Minibinder design against a Rhodobacterales DUF1795 protein

The site on this DUF1795 domain-containing protein from Rhodobacterales posed a problem of mixed chemistry. Its strands interspersed hydrophobic side chains with serines and threonines, while the neighboring helix and loops carried both acidic and basic groups. A binder had to cover nonpolar surface without leaving buried polar groups unpaired.

Target sequence: MFVFNEGTLDLPDSWKDQTINVISSTAAMEPGLTVSITRDTLPWGMGFSEYVEDQIKQIEDALDEFKLMGRKPATLSRAAAYEIECSWKAKQGPIHQIITTIQLADNRAMVITASVPGAMTPSQQTEVRRIVSTLNLQPRRS

Starting minibinder, 63 residues: MNYYNIELDPELLQRLRDVAERYRDDPKEAESRSEELIYGVPGLSGETQLDYLTLAVHFLSNA

Folding the sequences together gives this model.
Amino acid sequence: MFVFNEGTLDLPDSWKDQTINVISSTAAMEPGLTVSITRDTLPWGMGFSEYVEDQIKQIEDALDEFKLMGRKPATLSRAAAYEIECSWKAKQGPIHQIITTIQLADNRAMVITASVPGAMTPSQQTEVRRIVSTLNLQPRRS
Amino acid sequence: MNYYNIELDPELLQRLRDVAERYRDDPKEAESRSEELIYGVPGLSGETQLDYLTLAVHFLSNA
């Protein structure tokens, strides 16, 4: 069964849920702050800390002029999490990101990525971290 | 699945996933090909291009 915001569909178990959430601020269209939420399953036998280190390594290997500007552990909605802040250079110009990875049950992870073209202002950095800090993983009870 | 925005093309997303997997042993090439796919689509706004780029980087990190 596939669950989404408006309801459910009865899908065979062979179908894979590839849900991606993409959220943009209408007030900040320029420089265009955007937030994405993606999910992953950790490789068998890999712990959360190792997963995060592997993610950072893969990003570093892929991106031109990658700069890790900061990294820190966090706790969000009682789940272990890890934040990195980075910049890199796409062909069309520099990109600045804050990427928060959250450990979920059943060997899963959720990744919240905030991105702007160019550089995030201090105000944008503060707002991104505020939004992420409001994460609530317990939606079943009012 | 989008809020407040332009529908992302599922075919392009699948192509970006395929690039990440196909070139998993050459991450610089994977990233470069992802950008070629995204910038090769006429008429995308800068915000939409950034959305695709962000997702492409995520796919690369998971390959």
């Amino acid at each position: 069964m596939f669950v989404f915001n408006e309801g459910t569909l009865d899908l065979p178990d062979s179908w894979k849920d590839q849900t991606i959430n993409v959220i943009s601020s209408t007030a900040a269209m320029e420089p265009g702050l955007t937030v994405s939420i993606t999910r992953d399953t950790l490789p068998w036998g890999m712990g959360f800390s190792e997963y995060v280190e592997d993610q950072i390594k893969q990003i570093e290997d892929a991106l031109d002029e990658f700069k890790l500007m900061g990294r820190k552990p966090a706790t969000l909605s009682r789940a272990a999490a890890y934040e990195i802040e980075c910049s890199w250079k796409a062909k069309q110009g520099p990109i600045h990101q804050i990427i928060t990875t959250i450990q979920l049950a059943d060997n899963r992870a959720m990744v919240i990525t905030a991105s702007v073209p160019g550089a995030m202002t201090p105000s944008q950095q503060t707002e991104v971290r505020r939004i992420v800090s409001t994460l609530n993983l317990q939606p079943r009870r009012s | 699945m989008n809020y407040y925005n332009i529908e992302l093309d599922p075919e392009l997303l699948q192509r970006l996933r395929d690039v990440a997997e196909r070139y998993r042993d050459d991450p610089k090439e994977a990233e470069s090909r992802s950008e070629e796919l995204i910038y090769g689509v006429p008429g995308l706004s800068g915000e939409t291009q950034l959305d695709y780029l962000t997702l492409a980087v995520h796919f690369l990190s998971n390959a």

All structures and binding effects described here were predicted by computation, and none was measured. Mutations were made in the binder, and each trial was built on and compared with the running best, initially the starting design.

Trial 1. K28H+D51F+L55P changed Lys28, salt-bridged to target Asp64; Asp51, hydrogen-bonded to target Thr34; and Leu55, resting on target Ile20. The variant ranked worse. It could not be placed reliably on the target. Proline may have disrupted the binder's third helix, although its effect was not isolated.

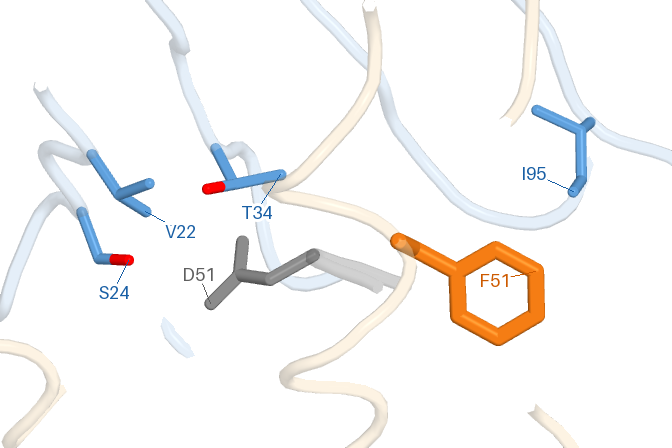
An overlay shows D51F, old side chain gray and new orange, with target Val22, Ser24, Thr34 and Ile95 in blue. Dashes in these pictures mark polar contacts in a single prediction; only those that persist from model to model count as bonds in the text.

Trial 2. R17T+P27I replaced Arg17, which touched target Gln18, and Pro27, which lay against target Asp61 and Ala62. Predicted affinity fell. No dependable binding arrangement emerged, so contacts could not explain the loss.

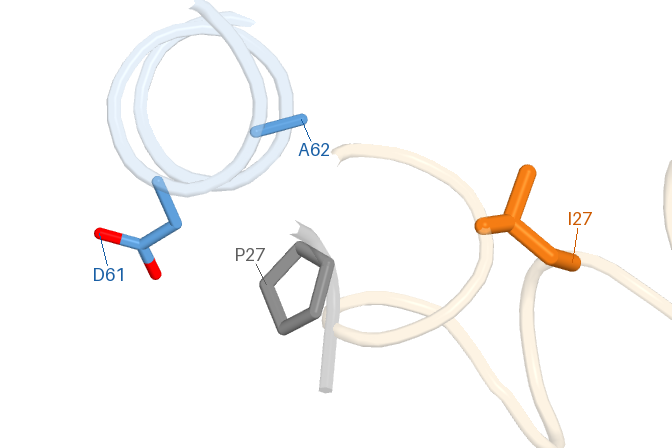
An overlay shows P27I beside target Asp61 and Ala62.

Trial 3. N2D+E35D+F59L altered Asn2, which had no lasting contact; Glu35, hydrogen-bonded to the backbone of target Lys91; and Phe59, against target Ile20. The calculation disfavored the set and left its placement uncertain. The shorter Asp35 might have fallen short of that backbone, but the other mutations could also have contributed.

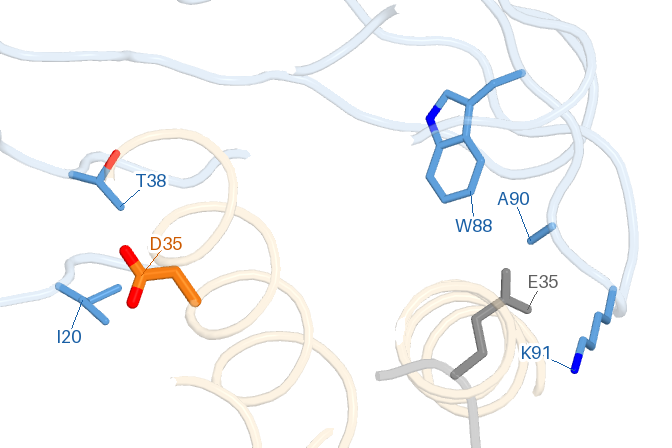
An overlay shows E35D with target Trp88, Ala90 and Lys91.

Trial 4. M1G+E36D changed Met1, which had no regular partner, and Glu36, which only grazed target Lys91. The pair was predicted to boost binding and became the running best. Gly1 remained unengaged, while Asp36 formed a salt bridge with Lys91 and the backbone of binder Ser32 gained a hydrogen bond to it. The shorter acid probably positioned its charge better, though the mutations were not tested separately.

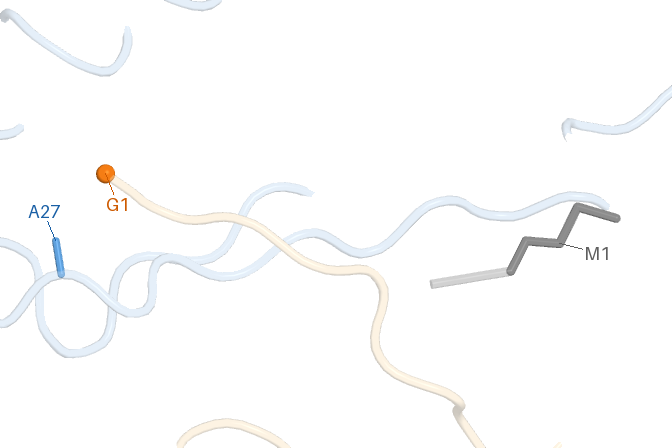
An overlay shows M1G with target Ala27.

Trial 5. E31M replaced a glutamate that touched target Ala62 and Leu63 and sat near the like charge of target Asp64. Predicted affinity rose, and the mutation was carried forward. Met31 nestled against target Leu63 and Trp88. A neutral, flexible side chain likely suited this hydrophobic patch while relieving the repulsion.

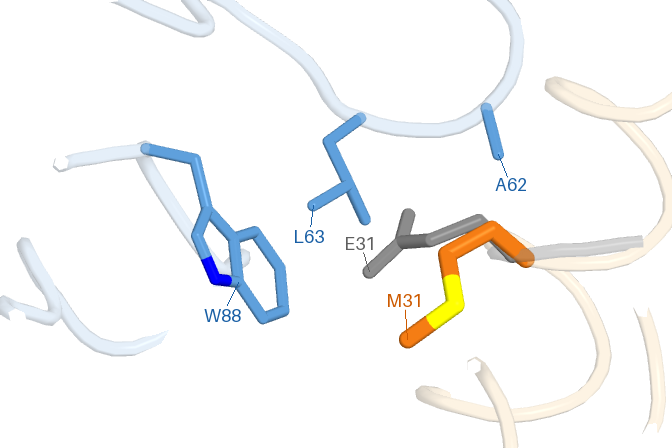
E31M is shown with target Ala62, Leu63 and Trp88.

Trial 6. L55W enlarged the leucine lying on target Ile20. It underperformed in silico. Trp55 still touched Ile20 but found no new partner, and binder Thr54 lost its hydrogen bond to target Gln97. The bulky ring may have shifted the helix against the strands.

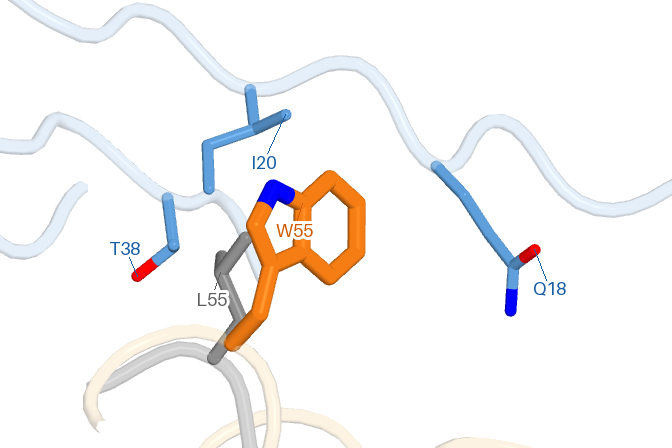
L55W is shown with target Gln18, Ile20 and Thr38.

Trial 7. P27K+E47Q+L53I changed Pro27, against target Asp61 and Ala62; Glu47, hydrogen-bonded to the backbone of target Gly32; and Leu53, on target Trp88. The combination ranked worse. All three kept those partners, and Lys27 and Gln47 added hydrogen bonds to target Gln58 and Ser24, respectively. However, the bond from binder Thr54 to target Gln97 disappeared again, suggesting a poorer fit on the strands.

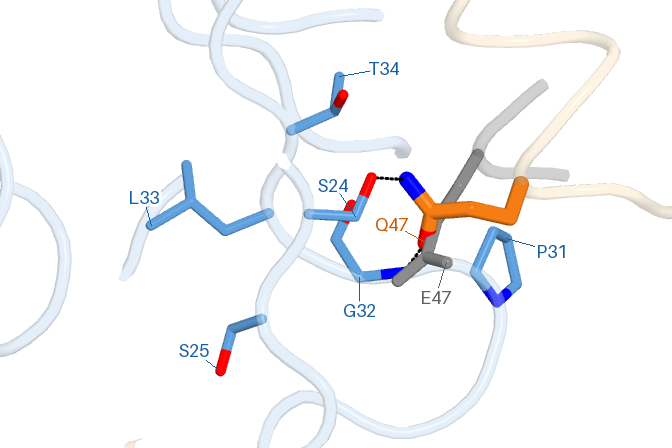
E47Q appears with target Ser24, Gly32 and Thr34.

Trial 8. Y39F+D51T altered Tyr39, against target Lys91 and Gln92, and Asp51, which touched target Val22 and hydrogen-bonded to Thr34. The pair was predicted to diminish binding. Phe39 kept its neighbors and added target Ala90, whereas Thr51 retained only Val22. Losing the bond to Thr34 was a plausible cause.

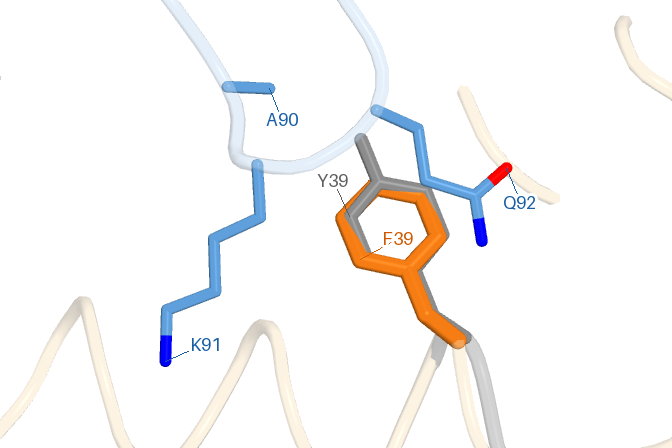
Y39F appears with target Ala90, Lys91 and Gln92.

Trial 9. K28D reversed the charge of a lysine that now hydrogen-bonded to the target backbone at Asp61 and Leu63. Predicted affinity fell. Asp28 scarcely reached target Asp61 and Ala62, probably because it was short and was repelled by this acidic stretch.

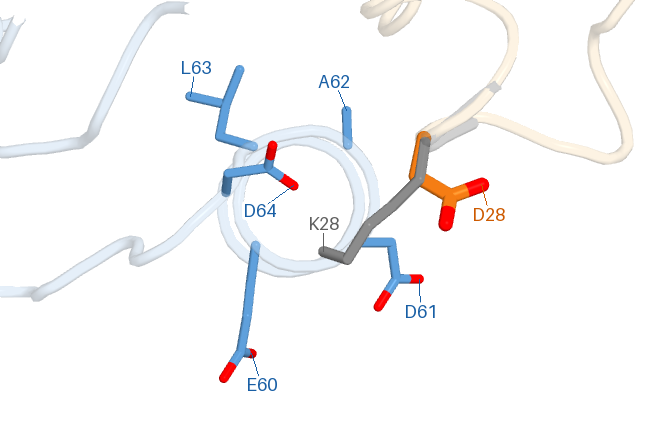
K28D is shown beside target residues Glu60 through Asp64.

Trial 10. K28Y exchanged the same backbone-bonding lysine for an aromatic residue. It ranked about level, and the running best kept lysine. Tyr28 leaned on target Asp64, suggesting that packing could make up for the hydrogen bonds and that positive charge was not essential here.

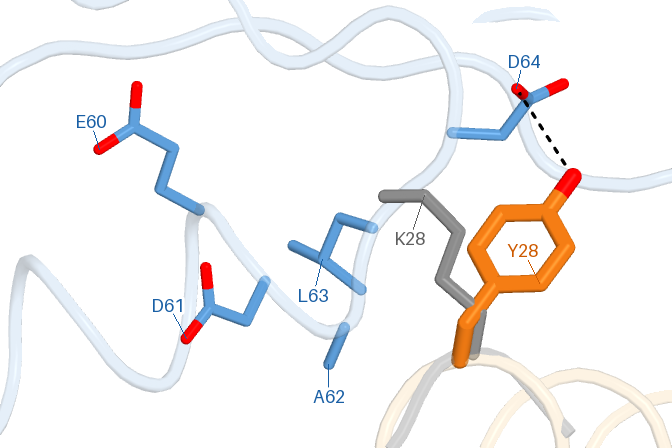
K28Y is shown beside target residues Glu60 through Asp64.

Trial 11. D36A removed the carboxylate paired with target Lys91. The variant ranked far worse and had no trustworthy placement. As a lone mutation, it supported the inference that this salt bridge anchored the binder's second helix.

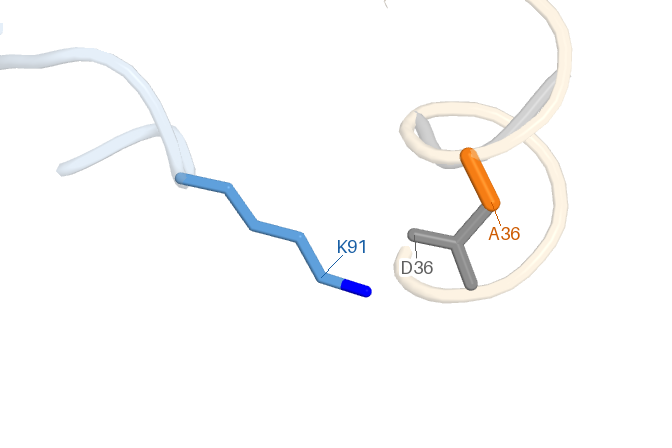
An overlay shows D36A with target Lys91.

Trial 12. R17H+M31R changed Arg17, now only brushing target Gln18, and Met31, against target Leu63 and Trp88. The calculation strongly disfavored the pair. His17 hydrogen-bonded to Gln18, and Arg31 kept its packing partners while forming a salt bridge with target Asp64. The cost of partly burying a charge may have outweighed these gains, and binder Thr54 also lost its bond to target Gln97.

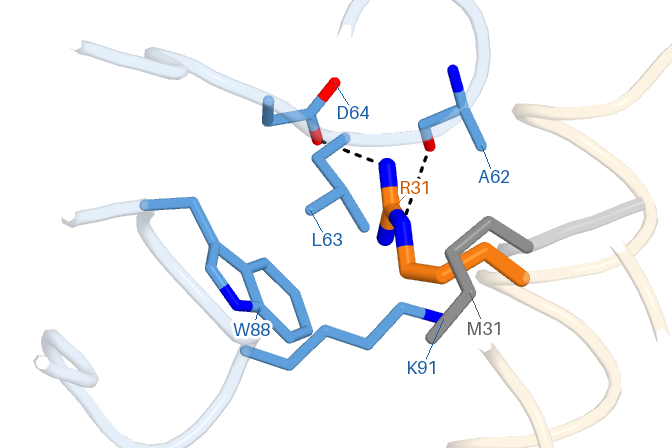
M31R appears with target Leu63, Asp64 and Trp88.

Trial 13. I6V+P27M+K28Y replaced Ile6, on target Val22, along with Pro27 and Lys28, both contacting target Asp61 and Ala62. Predicted affinity fell sharply, and the bound arrangement was unresolved. Since K28Y alone had been neutral, the loss likely came from the other mutations or from the combination.

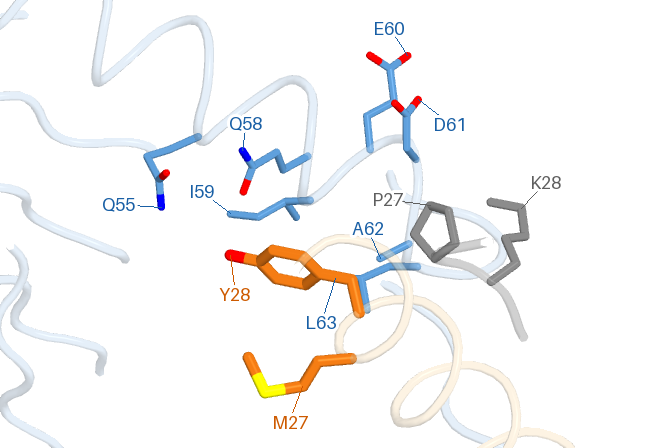
An overlay shows P27M+K28Y with target Gln58, Asp61, Ala62 and Leu63.

Trial 14. Y4Q+E35Y+H58Y altered Tyr4, in faint contact with target Val22; Glu35, engaging target Ala90 and Lys91; and His58, on target Thr38. The variant underperformed by a wide margin in silico. The new tyrosines may have crowded the interface, but no reliable complex was available to confirm this.

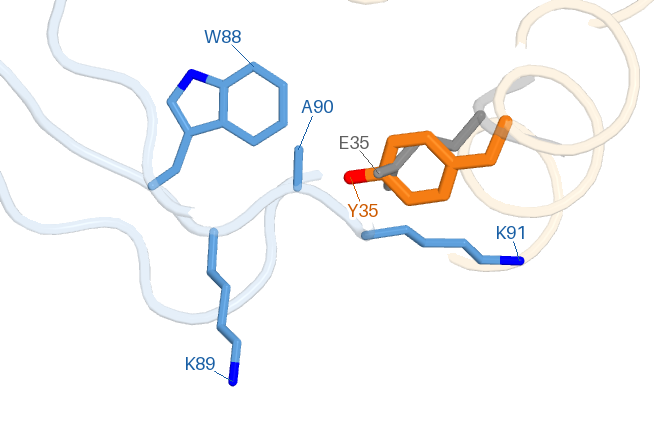
E35Y is shown with target residues Trp88 through Lys91.

Trial 15. M31S+S32D+L55F changed Met31, on target Leu63 and Trp88; Ser32, hydrogen-bonded to target Lys91; and Leu55, on target Ile20. The set was predicted to diminish binding. Asp32 formed a salt bridge with Lys91 and Phe55 additionally reached target Val22, but Ser31 contacted only target Ala62. Uncovering the hydrophobic patch may have cost more than the additions returned.

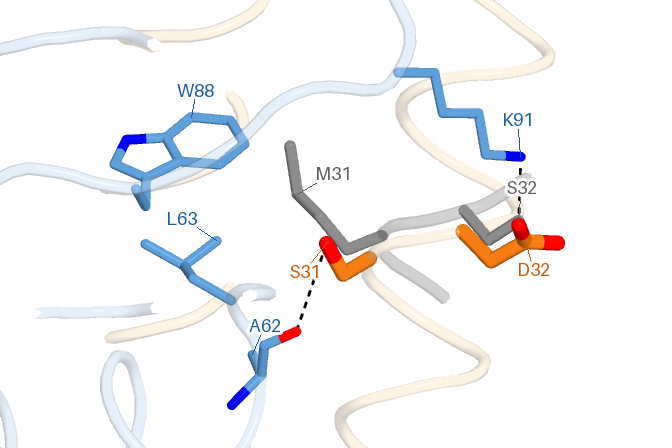
M31S+S32D appears with target Ala62, Leu63, Trp88 and Lys91.

Trial 16. S61R lengthened a serine that hydrogen-bonded to target Gln55 and Gln58. It outperformed the running best in silico and was kept. Arg61 lay along both glutamines, hydrogen-bonded to target Tyr51 and Gln58, and formed a salt bridge with target Asp40. Its reach and positive charge apparently suited this polar cluster.

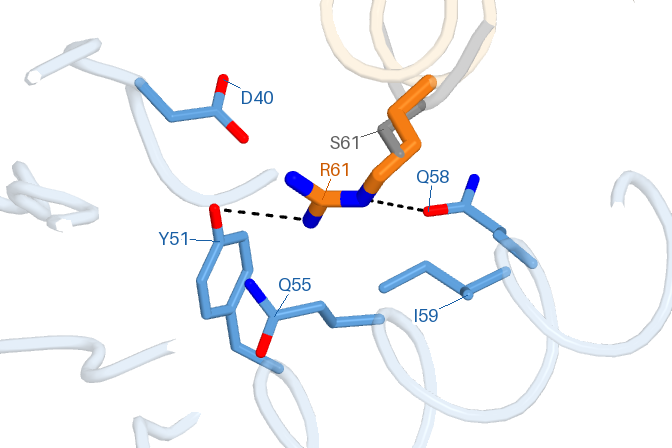
S61R is shown with target Asp40, Tyr51, Gln55 and Gln58.

Trial 17. D51M replaced the aspartate that touched target Val22 and hydrogen-bonded to Thr34. The calculation disfavored it. Met51 spread over target Val22, Ser24 and Thr34 without the hydrogen bond, and binder Leu50 lost contact with Thr34. As in trial 8, the polar interaction seemed hard to replace with packing.

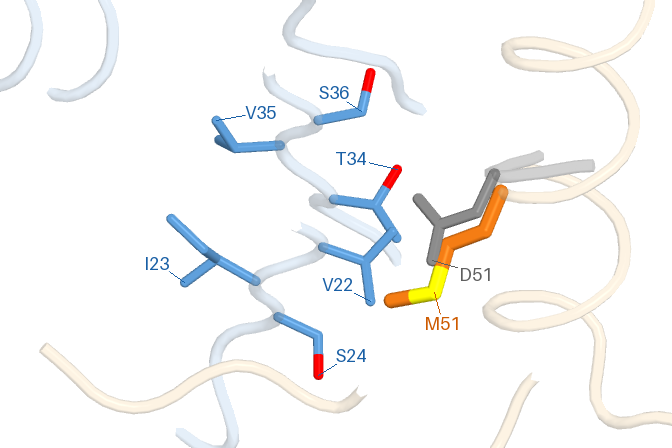
D51M is shown with target Val22, Ser24 and Thr34.

Trial 18. Y4Q+R61Y changed Tyr4, now against target Val22, and Arg61, paired with target Asp40. The variant ranked worse. Gln4 touched target Thr26, and binder Gln4 and Ile6 made backbone-to-backbone hydrogen bonds with target Ser24 and Val22, respectively. Tyr61 lay on target Gln55, Gln58 and Ile59 but lacked arginine's salt bridge and hydrogen bonds, probably the greater effect.

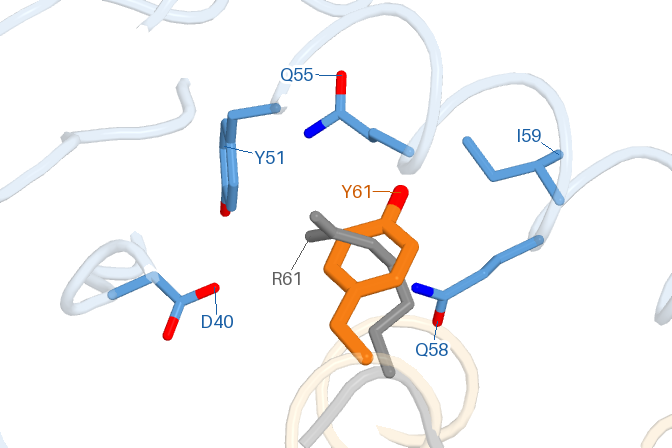
R61Y appears with target Asp40, Gln55, Gln58 and Ile59.

Trial 19. Y4L+N5Y+G46V replaced Tyr4, on target Val22, and Asn5 and Gly46, neither of which had a consistent partner. Predicted affinity rose, making this the running best. Leu4 met target Thr26, Val46 rested on target Pro117, and Tyr5 remained unengaged. Added nonpolar contact may have helped, as might a firmer helix without glycine, but no single mutation could be credited.

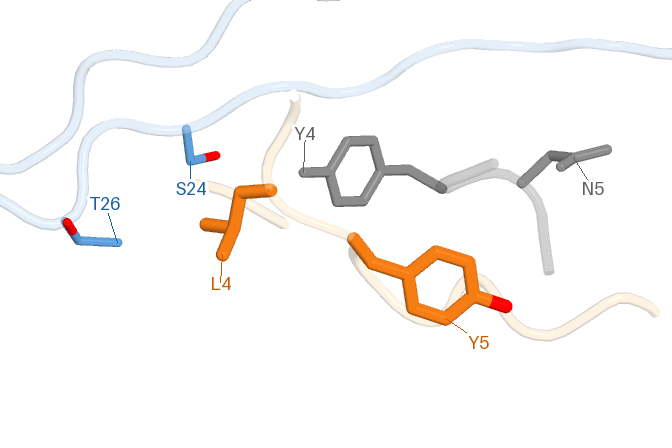
An overlay shows Y4L+N5Y with target Ser24 and Thr26.

The best design overall came from trial 19 and carried M1G+Y4L+N5Y+E31M+E36D+G46V+S61R. It ranked far better than the start, and its interface was predicted with confidence.

Final sequence: GNYLYIELDPELLQRLRDVAERYRDDPKEAMSRSEDLIYGVPGLSVETQLDYLTLAVHFLRNA

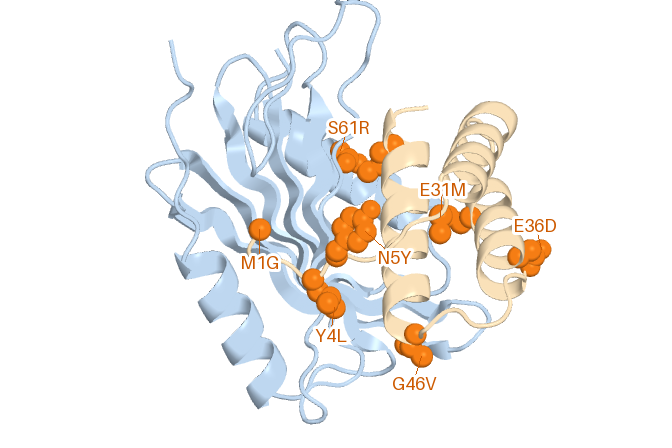
The final complex shows the target in pale blue and the binder in pale orange, with side chains that differ from the start as orange spheres.

On the binder's second helix, the predictions favored methionine at 31 beside target Leu63 and aspartate at 36 facing target Lys91, whose loop was also held by binder Ser32, Glu35 and Tyr39. Position 28 accepted lysine or tyrosine. On the third helix, the favored design placed Leu50, Leu53 and Leu55 over target Ile95, Trp88 and Ile20, respectively. Among these leucines, binder Asp51 and Thr54 supplied hydrogen bonds to target Thr34 and Gln97, and farther along, binder Arg61 reached target Asp40. Leucine at 4 and valine at 46 were supported only as part of a group.

The predictions disfavored aspartate at binder position 28, alanine at 36, tryptophan at 55 and replacement of Asp51. With less certainty, they also argued against charged or small polar residues at 31. Extra contacts alone did not ensure a better ranking: the calculation favored nonpolar cover for the hydrophobic patches, with complementary charges at target Lys91 and Asp40.